# Side-chain variation in a minibinder against a BrnT family toxin

The target was a bacterial BrnT family toxin.

Target sequence: MVYTKNKSFSFEWDNLKSEKNLKKHGVSFELAMTVFDDPWAWITTDEKHSTVTEVREWIVGLSDNGVLVVVFTKRLHGKVYRIISARAASRRERRIYEDFKKLSF

Starting binder sequence: SNEIDDSGLTPDQRVLYDDILDEITTFLSIAKRMKAAKAAGDTGAFDAARKEMEAHIARVKAKAAADSSYKDLVDLFEKVFPKLLQ

Here is the predicted structure of the unmutated complex.
């Protein structure tokens, strides 16, 4: 398991980006937050192509409504998770997520 | 062409993400063969698949040495692989 959430962090986002994301992808950032409660979610970090002040990460995990891919960055030493975008997982991504989960059981 | 998510990812980040998905797919393919060999009692097939997995993880670790973006993937594989040996 790549990610284990605790309740010592909060979420933030740009309201305009949230509105555009909902229109474009049909996914609210409120829904996207719930992926971080999934003990089977896995995270990828791209430090090579991020800005000096923003390291982008993405998480693939089960939300309250389906498997999502959520792009985020950590701020304030991991006390704040800034959501940048969110979308439904593709068929391939869902298959990988489910197959990986089956290895654990 | 169809991108998975271009609102928050650059082209290089999309290439990285696709490669991460490919490495997980390879891990899953080998893991399935290990489980099938174990269920069949085929120790030769199990040992061959186990060695293939070790080589796969070593290759991904070499990628992580050159690009720390693969470090979380190495951590994931090293967490799960021992469970497949049981």

All structures and effects on binding described here were computed, and none has been tested experimentally.

## 1. Candidate V80R

V80, in binder helix 3, lay against target F100 and L103. In the model, V80R left the binder about as sticky toward the target as before, so the starting design remained the running best. The arginine traded target L103 for W40 and a hydrogen bond to S104, perhaps an even exchange.

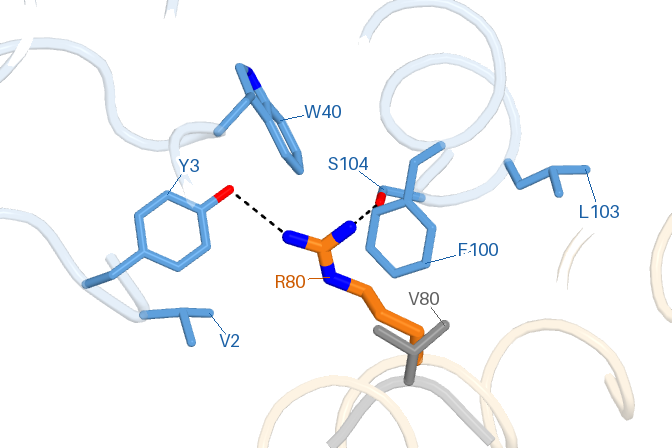
V80R, with the old side chain in gray, the new one in orange, and target residues including W40, F100, L103 and S104 in blue. Here and below, any dashes link polar atoms that lie close in one sampled model; the text follows the consensus of the predictions, so the two can differ.

## 2. Candidate L21D/L28F

In binder helix 1, L21 touched target I96, while L28 touched I96, D99, F100 and L103. Compared with the running best, L21D with L28F produced far looser predicted binding. The binder could not be placed reliably, leaving no contacts to interpret, although a charge beside hydrophobic I96 would plausibly be costly.

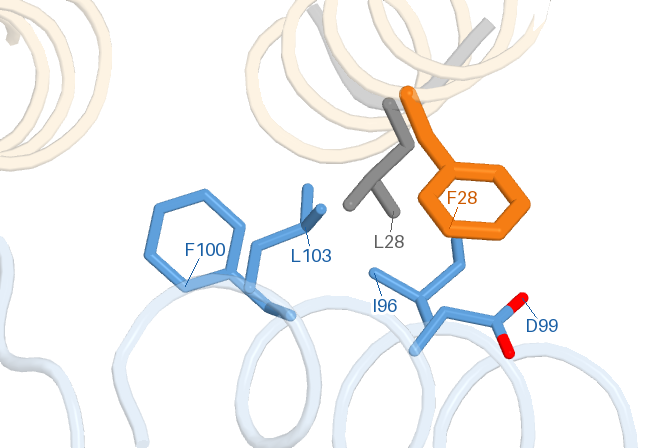
L28F with target I96, D99, F100 and L103.

## 3. Candidate Q13H/L28F

Here L28F accompanied Q13H, which replaced a helix 1 glutamine hydrogen-bonded to target D46. The variant was expected to bind less avidly than the running best. H13 kept that bond and added one to the backbone of target H49, but F28 lost target I96, and binder F27 and A31 lost target L103. The ring may have fitted poorly at position 28, although neither swap was tested alone.

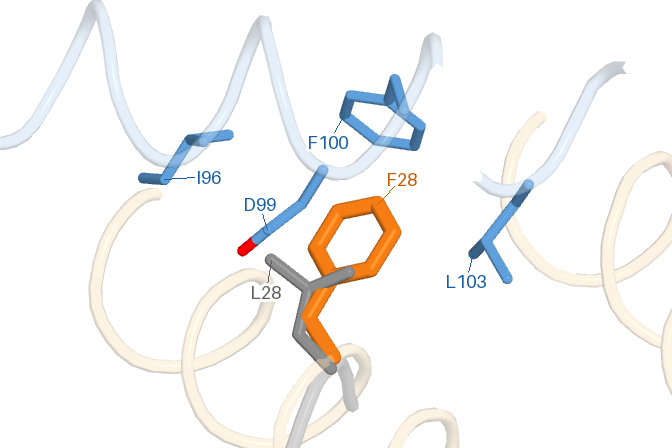
L28F beside target I96, D99, F100 and L103.

## 4. Candidate Y17T/T25V

In binder helix 1, Y17 rested against target W58 and V60 and hydrogen-bonded to E93, whereas T25 only grazed target R92 and I96. According to the prediction, Y17T with T25V bound far worse than the running best. V25 settled against I96, but T17 scarcely reached W58 and the binder shifted. Loss of the ring and its hydrogen bond seemed the likelier cause.

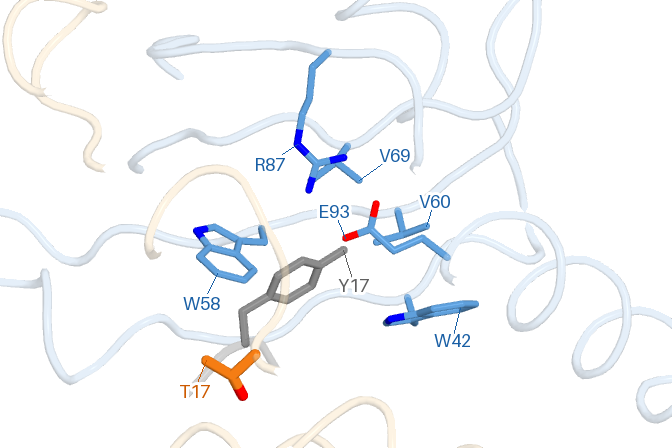
Y17T with target W58, V60, E93 and their neighbors.

## 5. Candidate L21W/A31I

Binder L21 and A31, both in helix 1, touched target I96 and L103, respectively. Together, L21W and A31I rendered the modeled binder far less sticky. Both contacts survived and W21 added target V60, but binder F27 lost target L103 and binder V80 lost target F100. The extra bulk may have disturbed neighboring packing.

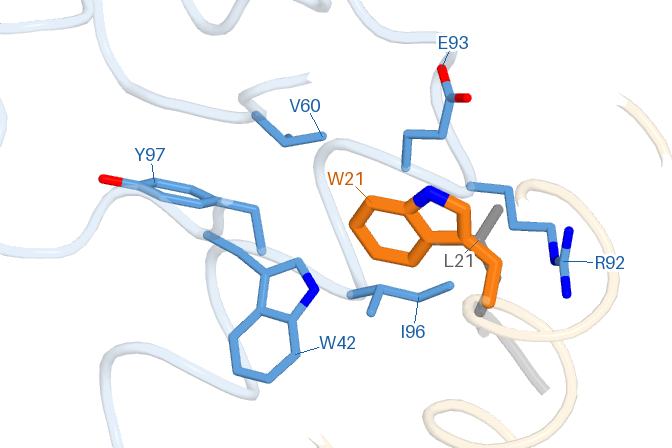
L21W among target residues including W42, V60 and I96.

## 6. Candidate Y17A/D67I

Y17A removed the binder ring lying against target W58, V60 and E93, and D67I replaced a loop residue touching target K48. The pair produced looser computed binding than the running best. A17 retained only W58, while I67 left K48 and merely brushed target T45. This again suggested a need for a ring at position 17, though losing the aspartate near a lysine could have contributed.

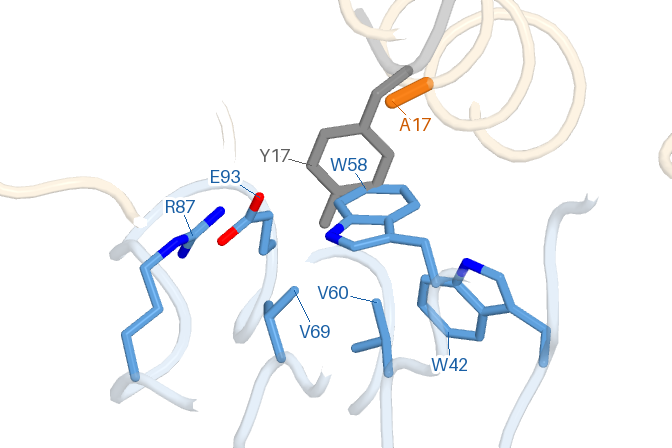
Y17A with target W58, V60, E93 and their neighbors.

## 7. Candidate L21F/K79R

Binder L21 touched target I96, while K79 in helix 3 had no stable partner. The L21F/K79R variant was expected to bind about as well as the running best. F21 reached target W42, V60 and E93 as well as I96, and R79 remained unengaged. A ring could apparently be accommodated here, but broader contact brought no evident advantage.

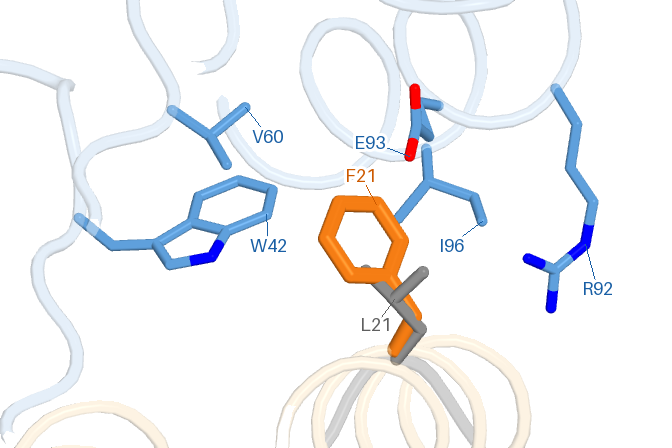
L21F with target W42, V60, R92, E93 and I96.

## 8. Candidate D72H

D72, in binder helix 3, hydrogen-bonded to target T45 and sat near the like-charged E57. D72H was predicted to bind much like the running best. Histidine kept the bond and touched target I43, suggesting that the repulsion it removed had been minor.

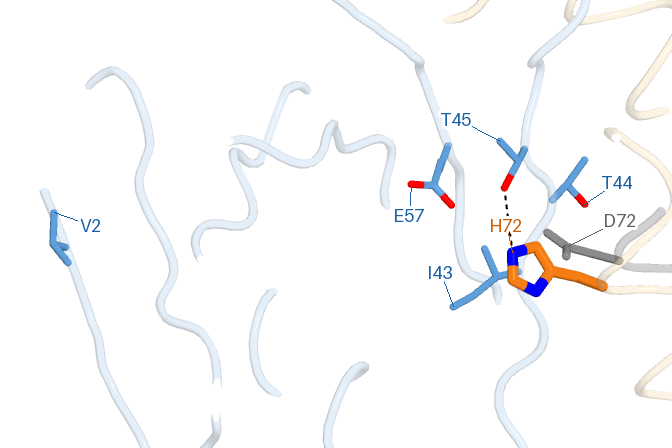
D72H with target residues including I43, T45 and E57.

## 9. Candidate A31M

The methyl group of binder A31 met target L103. In the model, A31M made the binder less sticky. Methionine touched the same leucine and nothing new, so the contacts did not explain the decline. Limited room would fit both this result and the candidate containing A31I.

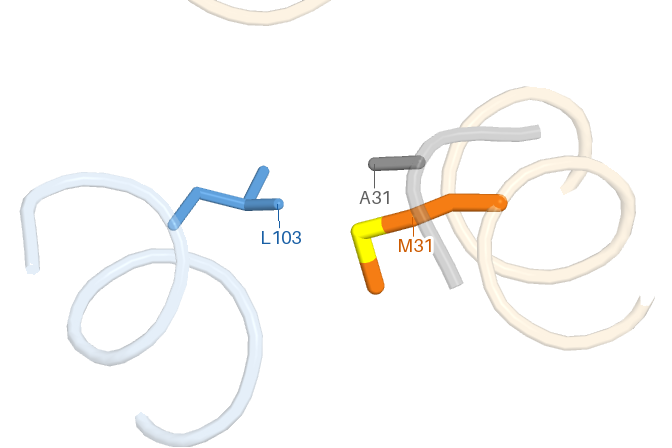
A31M beside target L103.

## 10. Candidate I24Q

I24, in binder helix 1, lay against target W42 and I96. I24Q produced tighter predicted binding and became the running best. Glutamine kept both contacts and reached target F100, while binder L21 gained target E93 and binder F27, L28 and A31 parted from target L103. No hydrogen bond from Q24 to the target appeared, so its longer, more flexible side chain may simply have let the helix settle better.

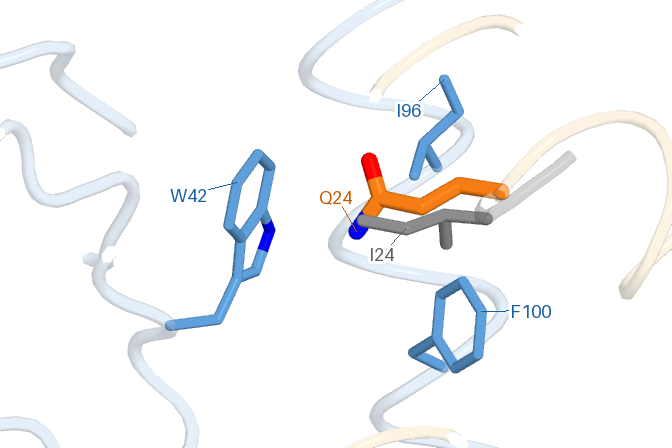
I24Q with target W42, I96 and F100.

## 11. Candidate G8E/D22K

On the I24Q background, binder loop residue G8 skimmed target R56, V71 and S85, and D22 in helix 1 formed a salt bridge with target R92. The G8E/D22K variant was expected to bind about as avidly as the running best. E8 formed salt bridges with target K17 and R56, whereas K22 hardly touched R92. Gain and loss may have canceled.

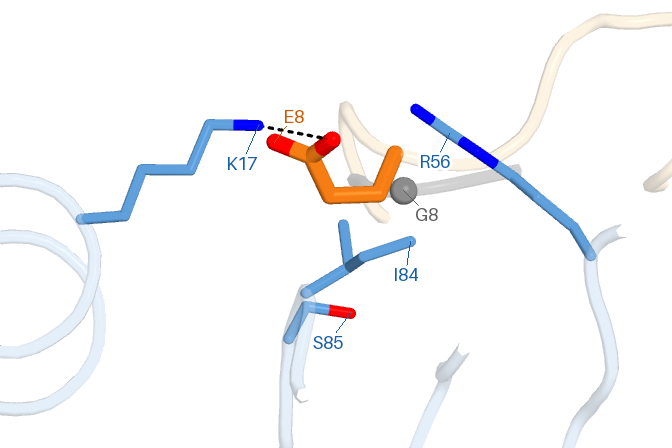
G8E with target K17, R56, I84 and S85.

## 12. Candidate I4E/D12E

Binder loop residue I4 had no lasting contact, and D12 in helix 1 touched target H49. According to the prediction, I4E with D12E bound much as the running best did. E12 kept H49 and E4 formed a salt bridge with target R56, perhaps too exposed to water to contribute much.

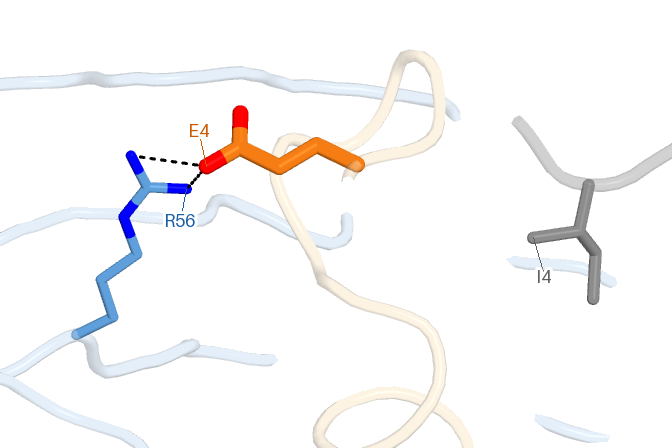
I4E near target R56, with the old binder superimposed on the new pose.

## 13. Candidate D72F

In the running best, binder D72 touched target I43 and hydrogen-bonded to the T45 backbone. D72F left the modeled binder about equally sticky. Phenylalanine lay against target W42 and T44 instead, so nonpolar packing may have compensated for the lost bond.

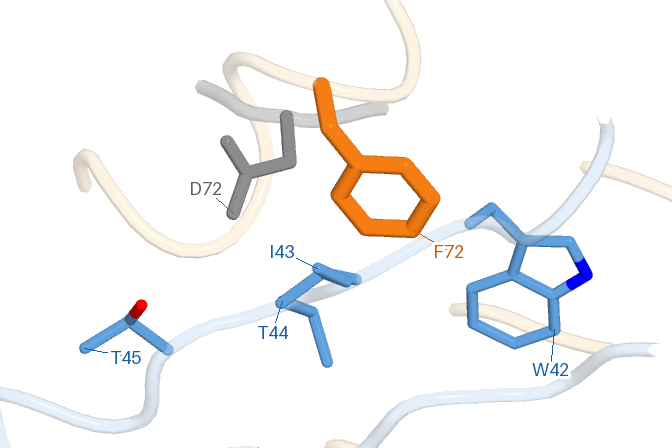
D72F with target W42, I43, T44 and T45.

## 14. Candidate L76E

L76, in binder helix 3, rested on target F100. L76E produced predicted binding roughly equivalent to that of the running best. Glutamate still touched F100, possibly through its methylene groups while its charge stayed in water.

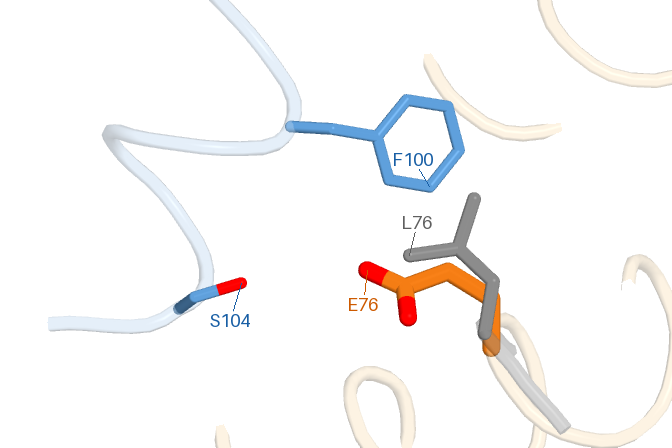
L76E with target F100 and S104.

## 15. Candidate S1E/D5R

Neither S1 nor D5, in the binder's opening loop, engaged the target consistently. The S1E/D5R variant was expected to bind about as well as the running best. The new residues also lacked stable partners, which probably explained why their charges mattered little.

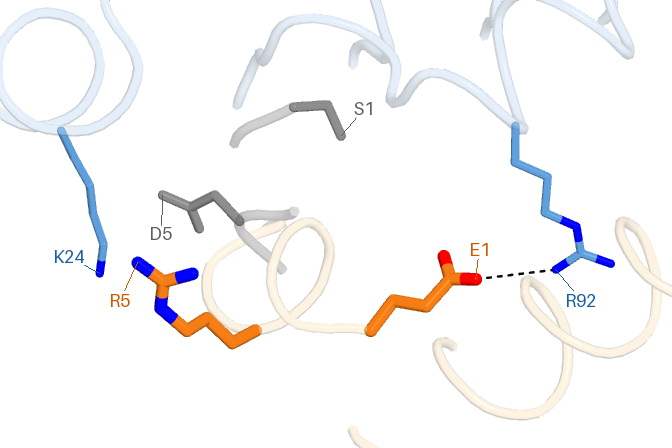
S1E and D5R with target K24 and R92, the old binder superimposed on the new pose.

## 16. Candidate D72T

D72T removed the binder's charge beside target I43 and T45. The prediction placed its binding about level with the running best. Threonine touched I43 and hydrogen-bonded to its backbone, apparently exchanging one bond along the target strand for another.

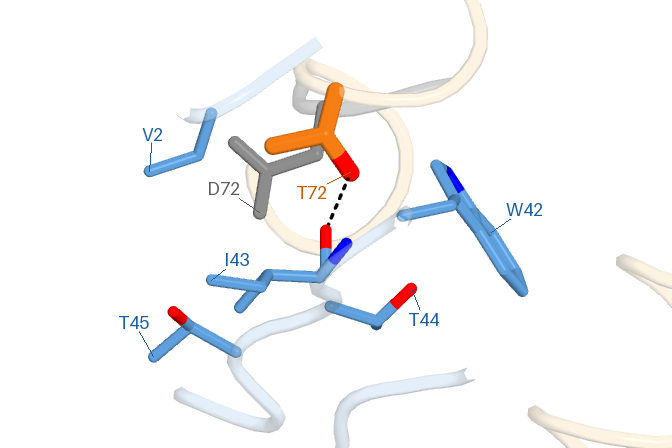
D72T with target V2, W42, I43, T44 and T45.

## 17. Candidate D72E

D72E lengthened the same binder side chain beside target I43 and T45 while keeping its charge. Modeled stickiness was essentially unchanged. Glutamate touched I43 and hydrogen-bonded to T45. Taken with histidine, phenylalanine and threonine, it suggested a position largely indifferent to size and charge.

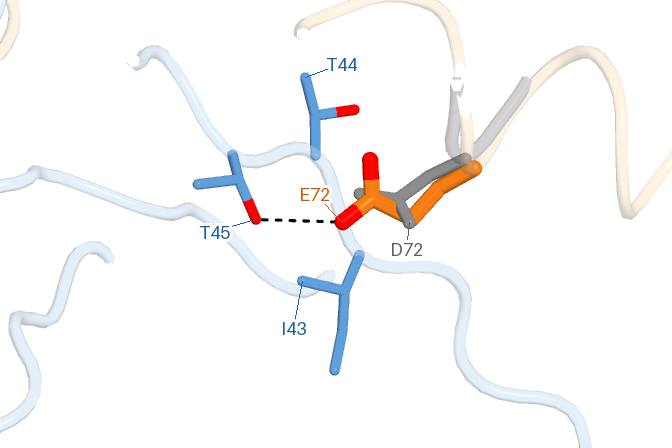
D72E with target I43, T44 and T45.

## 18. Candidate L9M/Y17H

Binder loop residue L9 touched target W58 and V71, while binder Y17 lay against W58 and hydrogen-bonded to target E93. According to the prediction, L9M with Y17H bound better than the running best, and both swaps were carried forward alongside I24Q.

M9 preserved the leucine's contacts. H17 still lay against W58 and now hydrogen-bonded to both W58 and E93. A compact polar ring may have suited this partly aromatic, partly charged site by supplying bonds that threonine and alanine had not made. Its contribution could not, however, be separated from that of methionine.

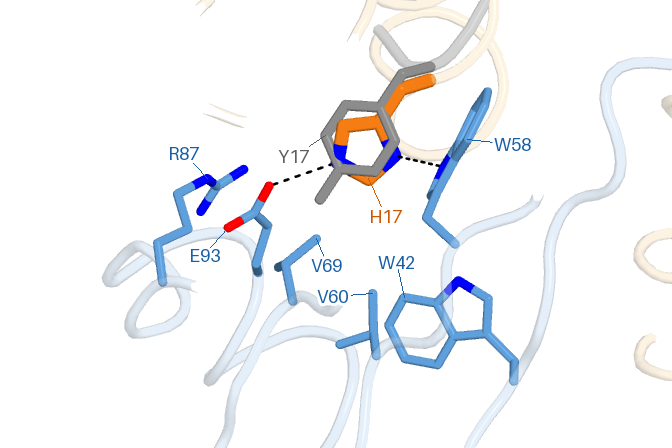
Y17H with target W58, V60, E93 and their neighbors.

## 19. Candidate D22Q

Binder D22 still formed its salt bridge with target R92. Compared with the new running best, D22Q produced about equivalent computed binding and was not retained. Glutamine hydrogen-bonded to R92, suggesting that a neutral polar partner sufficed.

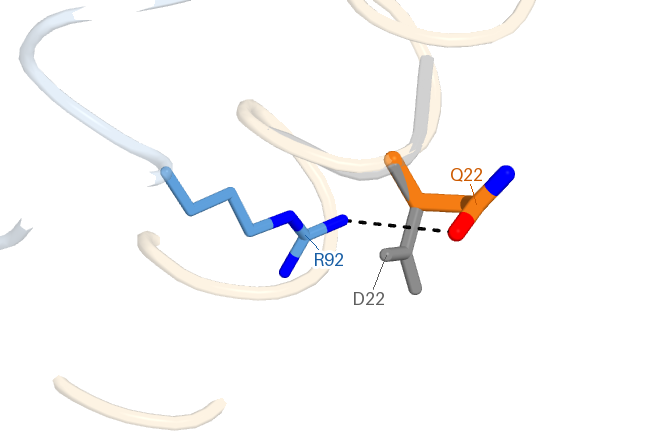
D22Q beside target R92.

## The final design and the target's preferences

The best design overall carried L9M, Y17H and I24Q. Its interface was modeled with confidence, and it was predicted to bind far better than the starting design.

Final binder sequence: SNEIDDSGMTPDQRVLHDDILDEQTTFLSIAKRMKAAKAAGDTGAFDAARKEMEAHIARVKAKAAADSSYKDLVDLFEKVFPKLLQ

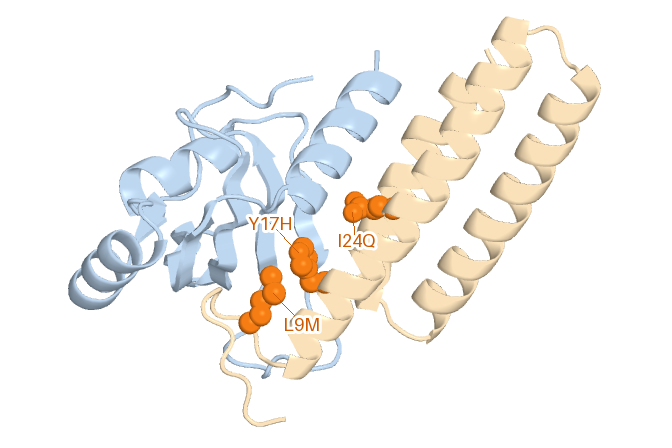
The final complex, with the target in pale blue, the binder in pale orange and side chains differing from the start as orange spheres.

The predictions favored an interface carried by binder helix 1 and the preceding loop. Around target W58, they favored a hydrogen-bonding ring at binder position 17 that also reached target E93, together with a hydrophobic residue at position 9; histidine and methionine were the best pair tried. Against target W42, I96 and F100, they favored glutamine over isoleucine at binder position 24, flanked by leucine or phenylalanine at 21 and leucine at 28, with a small alanine at 31. Polar contacts completed the modeled site, joining binder D6, Q13 and D22 to target K24, D46 and R92, respectively.

The predictions disfavored methionine at binder position 31. They also argued against alanine or threonine at 17, aspartate or tryptophan at 21, phenylalanine at 28 and isoleucine at 31, although that evidence came only from paired swaps. Binder positions 72, 76 and 80 tolerated the replacements tried, and candidates with added salt bridges from the opening loop showed no net predicted gain.